# Tuning a minibinder against a bacterial TerB family protein

The starting design is a 70-residue minibinder that lays its first and third helices against a bacterial tellurite resistance protein of the TerB family.

Target sequence: MPPLSELGKFKRLAELFVLAMKVNLTITHEQHQMAIYCLTEYGLSEHQAESFLNSGFEKLERGLIRNPELVMQAVADAFRPRDHGYILSQIQAILETQPITEEVQKFFDRCCEYLYHEM

Starting binder: MDELFEALTKAQIQVFKSGDERFLEEVLSRLQAIYEELAARERDEDEEQVLRFIKFLIGNVKRKIERLRQ

A model of the two together, with the target as the first chain:
Amino acid sequence: MPPLSELGKFKRLAELFVLAMKVNLTITHEQHQMAIYCLTEYGLSEHQAESFLNSGFEKLERGLIRNPELVMQAVADAFRPRDHGYILSQIQAILETQPITEEVQKFFDRCCEYLYHEM
Amino acid sequence: MDELFEALTKAQIQVFKSGDERFLEEVLSRLQAIYEELAARERDEDEEQVLRFIKFLIGNVKRKIERLRQ
Repeated sequence: MPPLSELGKFKRLAELFVLAMKVNLTITHEQHQMAIYCLTEYGLSEHQAESFLNSGFEKLERGLIRNPELVMQAVADAFRPRDHGYILSQIQAILETQPITEEVQKFFDRCCEYLYHEM
Repeated sequence: MDELFEALTKAQIQVFKSGDERFLEEVLSRLQAIYEELAARERDEDEEQVLRFIKFLIGNVKRKIERLRQ
């Protein structure tokens, strides 16, 4: 289990994954299971991952995530630059559980603006 | 080690944007070779993170190749 002081960054990551799942407005079981799997790769239990994703869905449904780019920035700030590529690979896995539409491509490109840094 | 993370990140972005099955198969082959080399030896924390990234990227590439063949 990750340290308690780091749970906040995984909560922000879960919000980003929720945004990725909602790009095409319909969420599939496969998409949801992929997001849970991605969070468990950091040491969270499936129950913790589901709890964080549910919290993100509630925020989105209540209009509390008004600017998705603030979530992208928060994730970029909370995770080390060396972690950003791995996060992009997770976002791709979530996005690719659905058809790759123009909106999906735009979302991924936006994530790259915050999570890809040439060194 | 930062150079390896950057190379994997570039590969990830190229994989997402590619529709070229031959390119993807070459990427897959190279990733599998690196994975096997790292998996066969003792690793520090950074190398464990690299291995985890490579494993996930291999999965992404395999899924994309499968979709292109449909």

On helix 1, the binder's I13 rests against the target's C112 and Y116, and F16 against Q92, Q105 and F108. On helix 3, F53 and F56 cover the surface around the target's Y86 and S89. Salt bridges flank these contacts, including binder D46 to target R82, and binder K64 and R67 to target E96.

Every structure and binding outcome here comes from computation, with no experiment behind it. Each round makes substitutions in the best binder so far, called the template.

## Round 1: K17→Y, E36→S, Q49→D

What happens with a substitution in each helix?

Prediction: The modelled interaction gets stronger. Y17 trades lysine's salt bridge with the target's D109 for a hydrogen bond and adds packing against F108. D49 replaces hydrogen bonds to the target's R80 and D83 with a salt bridge to R80, though it sits near the like-charged D83. Position 36 makes no steady contact. The new packing and charge pairing may both help, and all three substitutions enter the template.

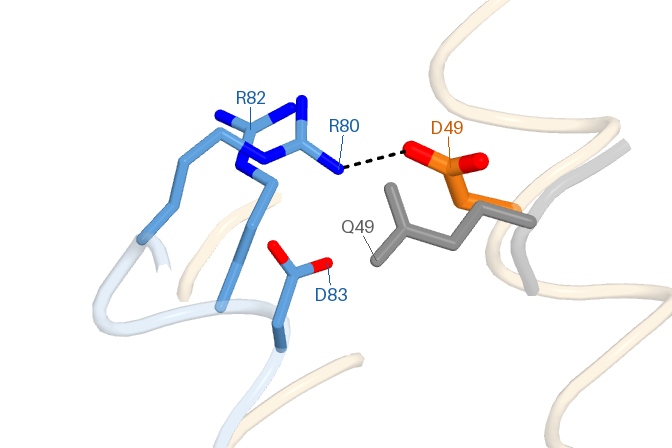
Q49→D beside target R80, R82 and D83, with the old side chain gray, the new one orange and target residues blue. Each close-up shows one of several predicted models, with close polar atoms joined by dashes; the discussion ignores those that don't recur across predictions.

## Round 2: F53→Y, F56→W, R67→K

How does helix 3 fare with larger aromatics and a lysine?

Prediction: Binding is expected to fall sharply. Y53 adds a hydrogen bond to the backbone of the target's G85, and W56 reaches further, to M34 and E41. K67 holds the target's E96 by its backbone instead of through a salt bridge. The added contacts do not explain the loss, although the larger rings may fit less comfortably. The template stays.

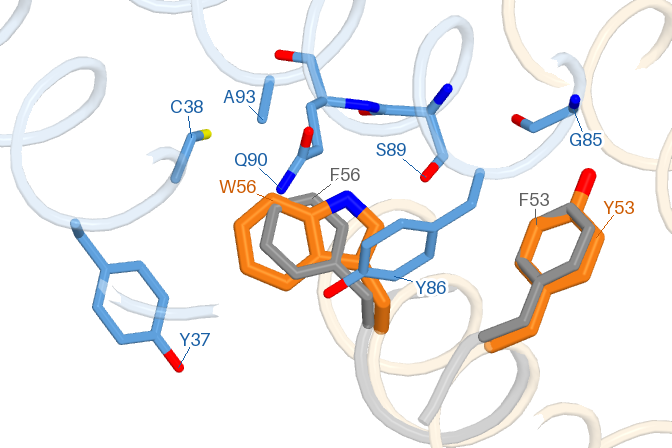
F56→W and F53→Y near target Y37, G85, Y86 and S89.

## Round 3: K10→E, V15→L, F56→L

What follows a charge reversal and two new leucines?

Prediction: Modelled binding is reduced, so none is kept. L56 still touches the target's Y86, S89 and Q90 but loses Y37, C38 and A93. E10 only grazes the target's Y116, where lysine packed, and position 15 remains marginal. Losing the broad ring at 56 is a plausible cause.

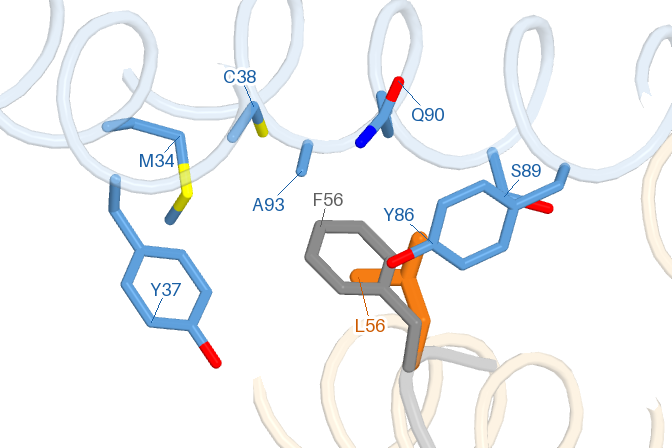
F56→L among target Y37, C38, Y86 and A93.

## Round 4: D46→R, D49→L, N60→E

What does redistributing charge along helix 3 do?

Prediction: The modelled interaction gets much weaker, and no reliable binding arrangement emerges. In the template, which stands, D46 and D49 pair with the target's R82 and R80, and N60 hydrogen-bonds to the backbone of S89. Removing both acids and placing an arginine near target arginines probably spoils the charge match, though E60 may contribute.

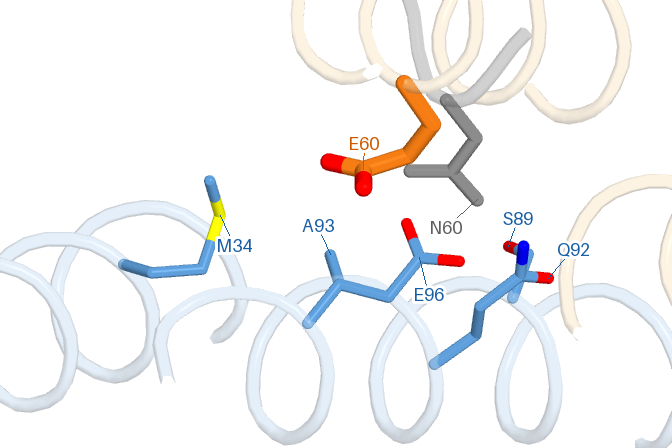
N60→E near target S89, Q92, A93 and E96.

## Round 5: E6→A

Does trimming this helix 1 glutamate matter?

Prediction: Binding is essentially unchanged in the model. Alanine gives up the hydrogen bond to the target's Y116 and most of the contact with M119, suggesting that these contribute little. The template keeps E6.

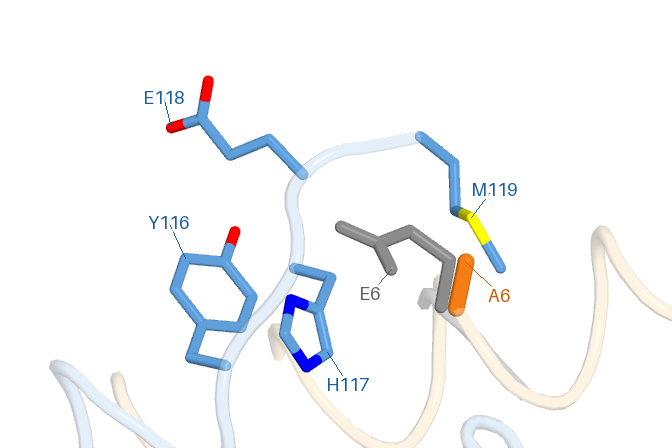
E6→A beside target Y116 and M119.

## Round 6: R52→M, F53→M, F56→V

How do nonaromatic, hydrophobic side chains perform in mid-helix 3?

Prediction: Computed binding is greatly reduced. M52 loses the salt bridge to the target's D83, while M53 keeps contact with G85 and Y86. V56 reaches only the target's Y86 and S89, a shrunken footprint that likely accounts for some of the loss. All three are dropped.

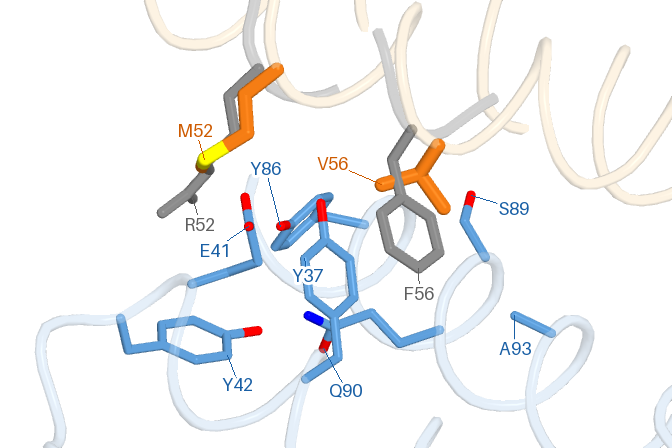
F56→V and R52→M near target Y37, E41, Y86 and S89.

## Round 7: E6→Q, R52→W, K64→L

What if three charged residues become neutral?

Prediction: The result is a far weaker modelled interaction. Q6 loses the hydrogen bond to the target's Y116. W52 swaps the salt bridge with the target's D83 for hydrogen bonds to E41 and Y86, and L64 touches E96 without pairing with its charge. Since position 6 tolerated alanine, the helix 3 substitutions are the likelier cause. The template is retained.

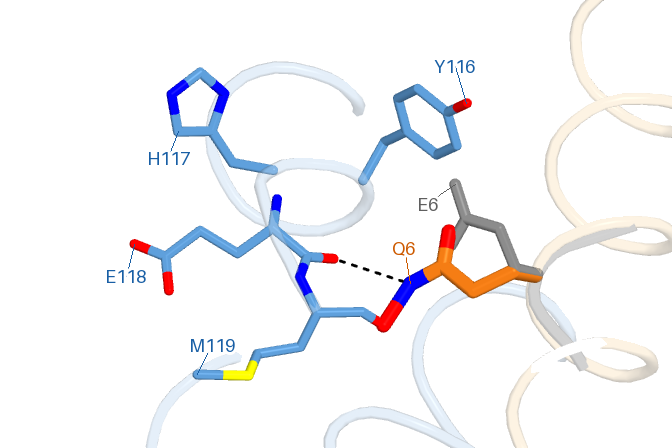
E6→Q beside target Y116 and M119.

## Round 8: F5→N, D46→E, E66→A

What comes of a polar residue at 5, a longer acid at 46 and an alanine at 66?

Prediction: Binding is improved in the model, and all three are carried forward. N5 hydrogen-bonds to the backbone of the target's R82, where phenylalanine had packed against that residue. E46 now packs on R82 in place of aspartate's salt bridge, and position 66 makes no steady contact. Elsewhere, binder R63 gains contact with target M34, while R52 loses its bridge to D83. A polar partner may suit R82 better than a ring, but no substitution can be credited alone.

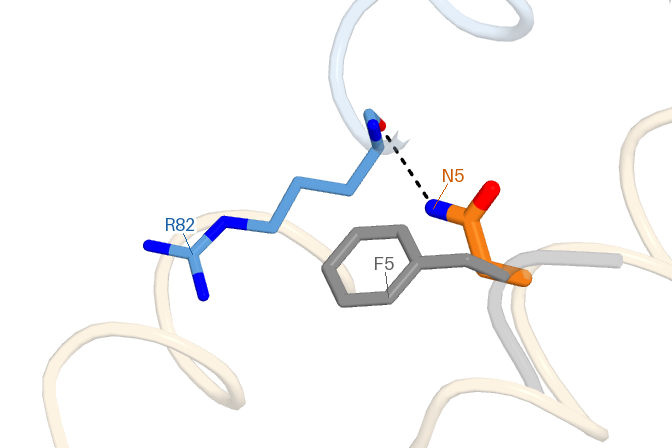
F5→N beside target R82.

## Round 9: E6→K, D20→N, E26→R

Does making the binder more positive have an effect?

Prediction: Modelled binding holds about level. K6 touches the target's M119 but loses the hydrogen bond to Y116. Neither loop position 20 nor helix 2 position 26 engages the target steadily, which fits the lack of effect. None is adopted.

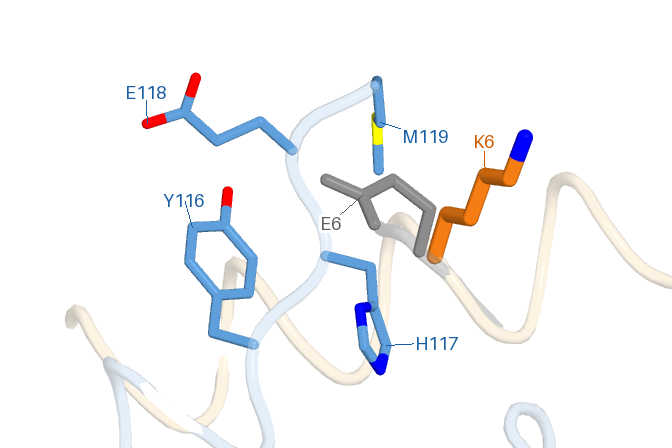
E6→K beside target Y116, E118 and M119.

## Round 10: E3→D, E6→R, N60→Y

How does a tyrosine at 60 fare alongside two helix 1 substitutions?

Prediction: Computed binding drops steeply, and the template stays. Position 3 remains out of contact, and R6 reaches the target's E118 and M119. Y60 gives up the hydrogen bond to the target's S89 backbone and lies against Q92, A93 and E96. The binder's F16, R63 and R67 each lose a contact, so the bulky ring may be unsettling its neighbors.

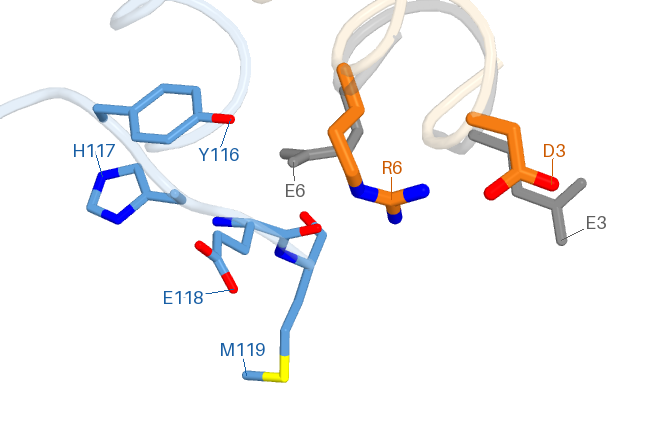
E6→R and E3→D near target Y116, E118 and M119.

## Round 11: R67→K

What does lysine do on its own near the end of helix 3?

Prediction: Expected binding is much the same. Both side chains hydrogen-bond to the backbone of the target's E96, so R67 stays. This suggests that the aromatic substitutions were responsible in round 2.

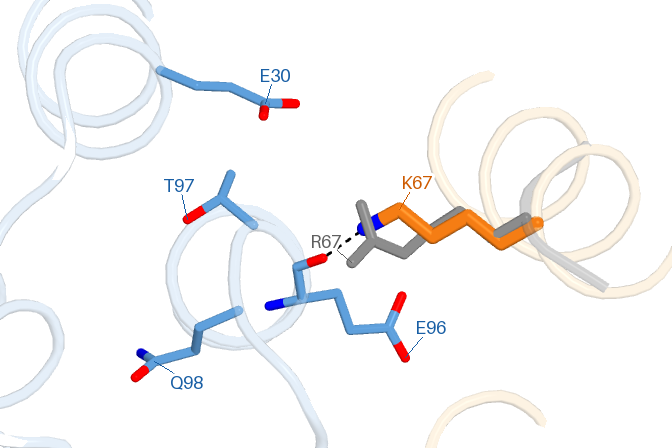
R67→K near target E96, T97 and Q98.

## Round 12: F16→Y, F53→E, R67→I

What happens with more polar side chains at 16 and 53 and a nonpolar one at 67?

Prediction: Modelled binding is severely reduced, with no dependable placement of the binder. In the template, F16 nestles among the target's L95, V104 and F108, and F53 covers G85, Y86 and S89. Burying a hydroxyl or a charge there could be costly, and isoleucine cannot make R67's side-chain hydrogen bond. The set is discarded.

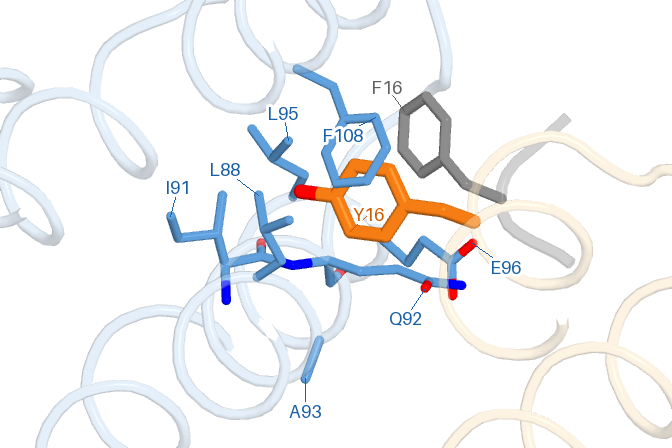
F16→Y near target L88, L95 and F108, with the variant laid onto the earlier design's pose.

## Round 13: E6→Q

What does glutamine at 6 do by itself?

Prediction: There is no appreciable change in modelled binding. Q6 keeps contact with the target's M119 and loses the hydrogen bond to Y116, again at little apparent cost. E6 remains.

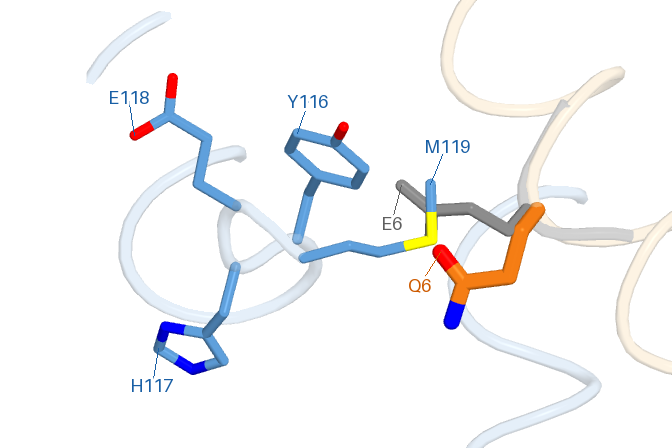
E6→Q next to target Y116 and M119.

## Round 14: K10→T, F16→S, F53→Q

How do three neutral, polar replacements fare?

Prediction: The computed interaction gets far weaker, and the model cannot place the binder with confidence. K10 only brushed the target's Y116, so the likelier cause is removing the rings that pack against the target's F108 and Y86. The template keeps both.

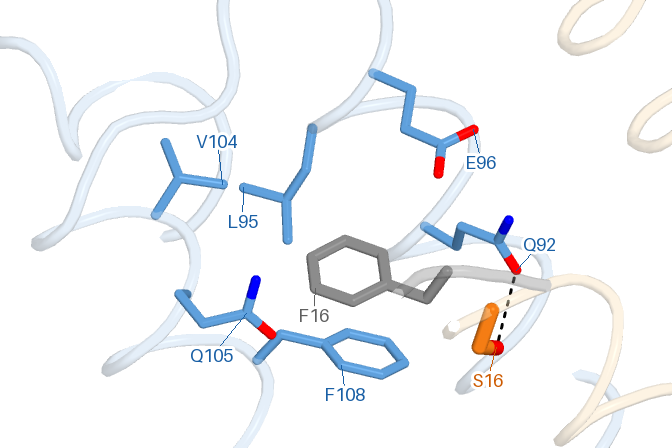
F16→S among target Q92, L95, V104 and F108.

## Round 15: E6→V, F56→A, K64→L

What results from aliphatic residues at these three positions?

Prediction: Modelled binding weakens. A56 touches only the target's Y86, L64 forfeits the salt bridge to E96, and V6 loses the hydrogen bond to Y116. The first two probably matter most, though the contacts do not explain why this loss is milder than that of round 6. Nothing is carried forward.

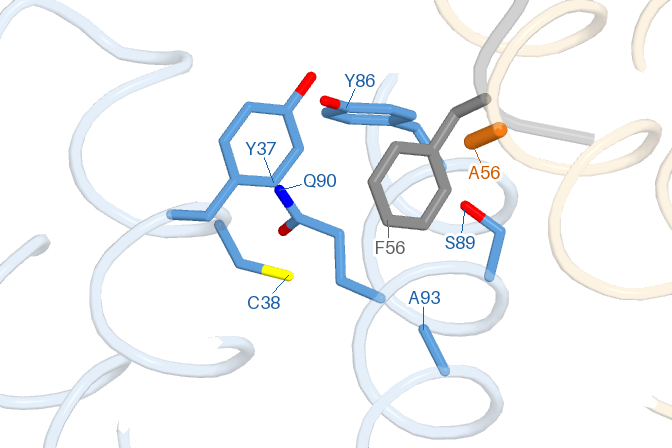
F56→A near target Y37, C38, Y86 and A93.

## Round 16: E6→Q, Q12→D, F56→P

What do a proline in helix 3 and two polar swaps in helix 1 bring?

Prediction: Expected binding is heavily reduced. P56 retains only the target's Y86, and proline may also distort the helix. D12 loses glutamine's packing and hydrogen bond with the target's Q92. Q6, which here bonds to the target's Y116 and H117, was neutral alone, pointing to the other two. The template stands.

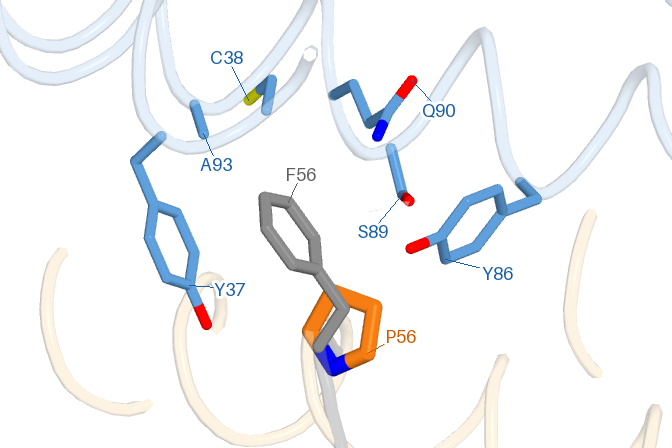
F56→P near target Y37, Y86, S89 and A93.

## Round 17: Q12→V

How does a short, branched side chain do in mid-helix 1?

Prediction: The modelled interaction gets stronger. V12 keeps contact with the target's S89 and Q92, adds L88, and exchanges glutamine's side-chain hydrogen bond to Q92 for a backbone one. Binder F16 now also reaches target E96, and N60 engages Q92 and A93. The compact, nonpolar side chain seems to let both helices settle more snugly, and V12 joins the template.

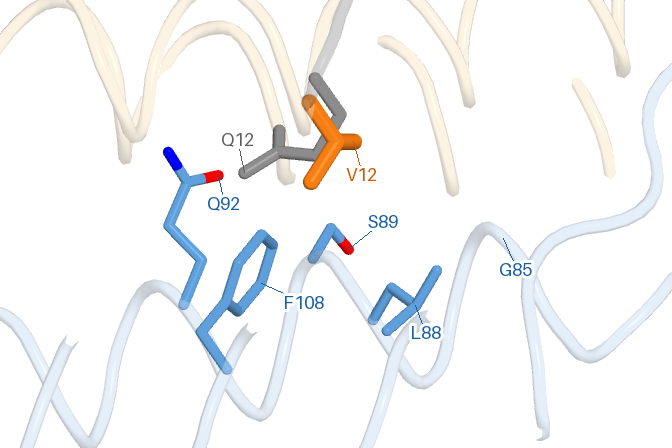
Q12→V among target L88, S89, Q92 and F108.

## Round 18: R67→K

Does lysine at 67 behave differently with V12 present?

Prediction: Computed binding hardly moves. K67 preserves the hydrogen bond to the target's E96 backbone while losing arginine's packing there. R67 is kept.

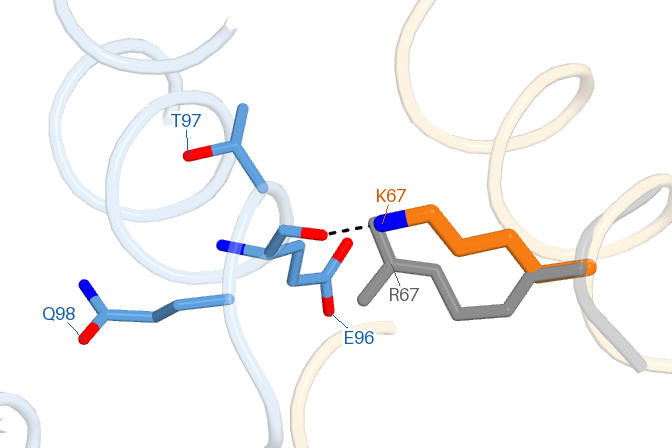
R67→K beside target E96, T97 and Q98.

## The final design

The best design is the round 17 template, which carries F5→N, Q12→V, K17→Y, E36→S, D46→E, Q49→D and E66→A. Its predicted binding is much improved over the start, and its interface is modelled with confidence.

Final binder: MDELNEALTKAVIQVFYSGDERFLEEVLSRLQAIYSELAARERDEEEEDVLRFIKFLIGNVKRKIARLRQ

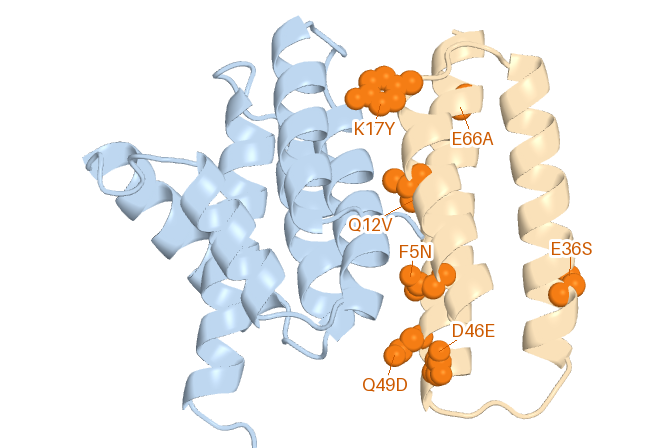
The final complex, with the target pale blue, the binder pale orange and side chains that differ from the start as orange spheres.

## What this target wants from a binder

The predictions favor a hydrophobic center. On helix 1, the binder's V12 meets the target's L88, I13 meets C112 and Y116, and F16 sits against L95, V104 and F108, with Y17 alongside. On helix 3, F53 and F56 cover the target's Y86 and S89, with F56 extending to Y37 and C38. Only V12 was shown to help by itself. Every variant replacing one of the three phenylalanines had weaker predicted binding, although each carried other substitutions too.

Around that center, the models favor complementary polar groups: binder acids at 46 and 49 facing the target's R80 and R82, asparagines at 5 and 60 bonding to the target's backbone, and K64 facing E96. Binder position 6 is permissive, and 67 accepts arginine or lysine.

The predictions argue against shrinking or enlarging F56, making 16 or 53 polar, putting a bulky or acidic residue at 60, and removing the acids opposite the target's arginines. Extra contacts alone do not guarantee a stronger modelled interaction.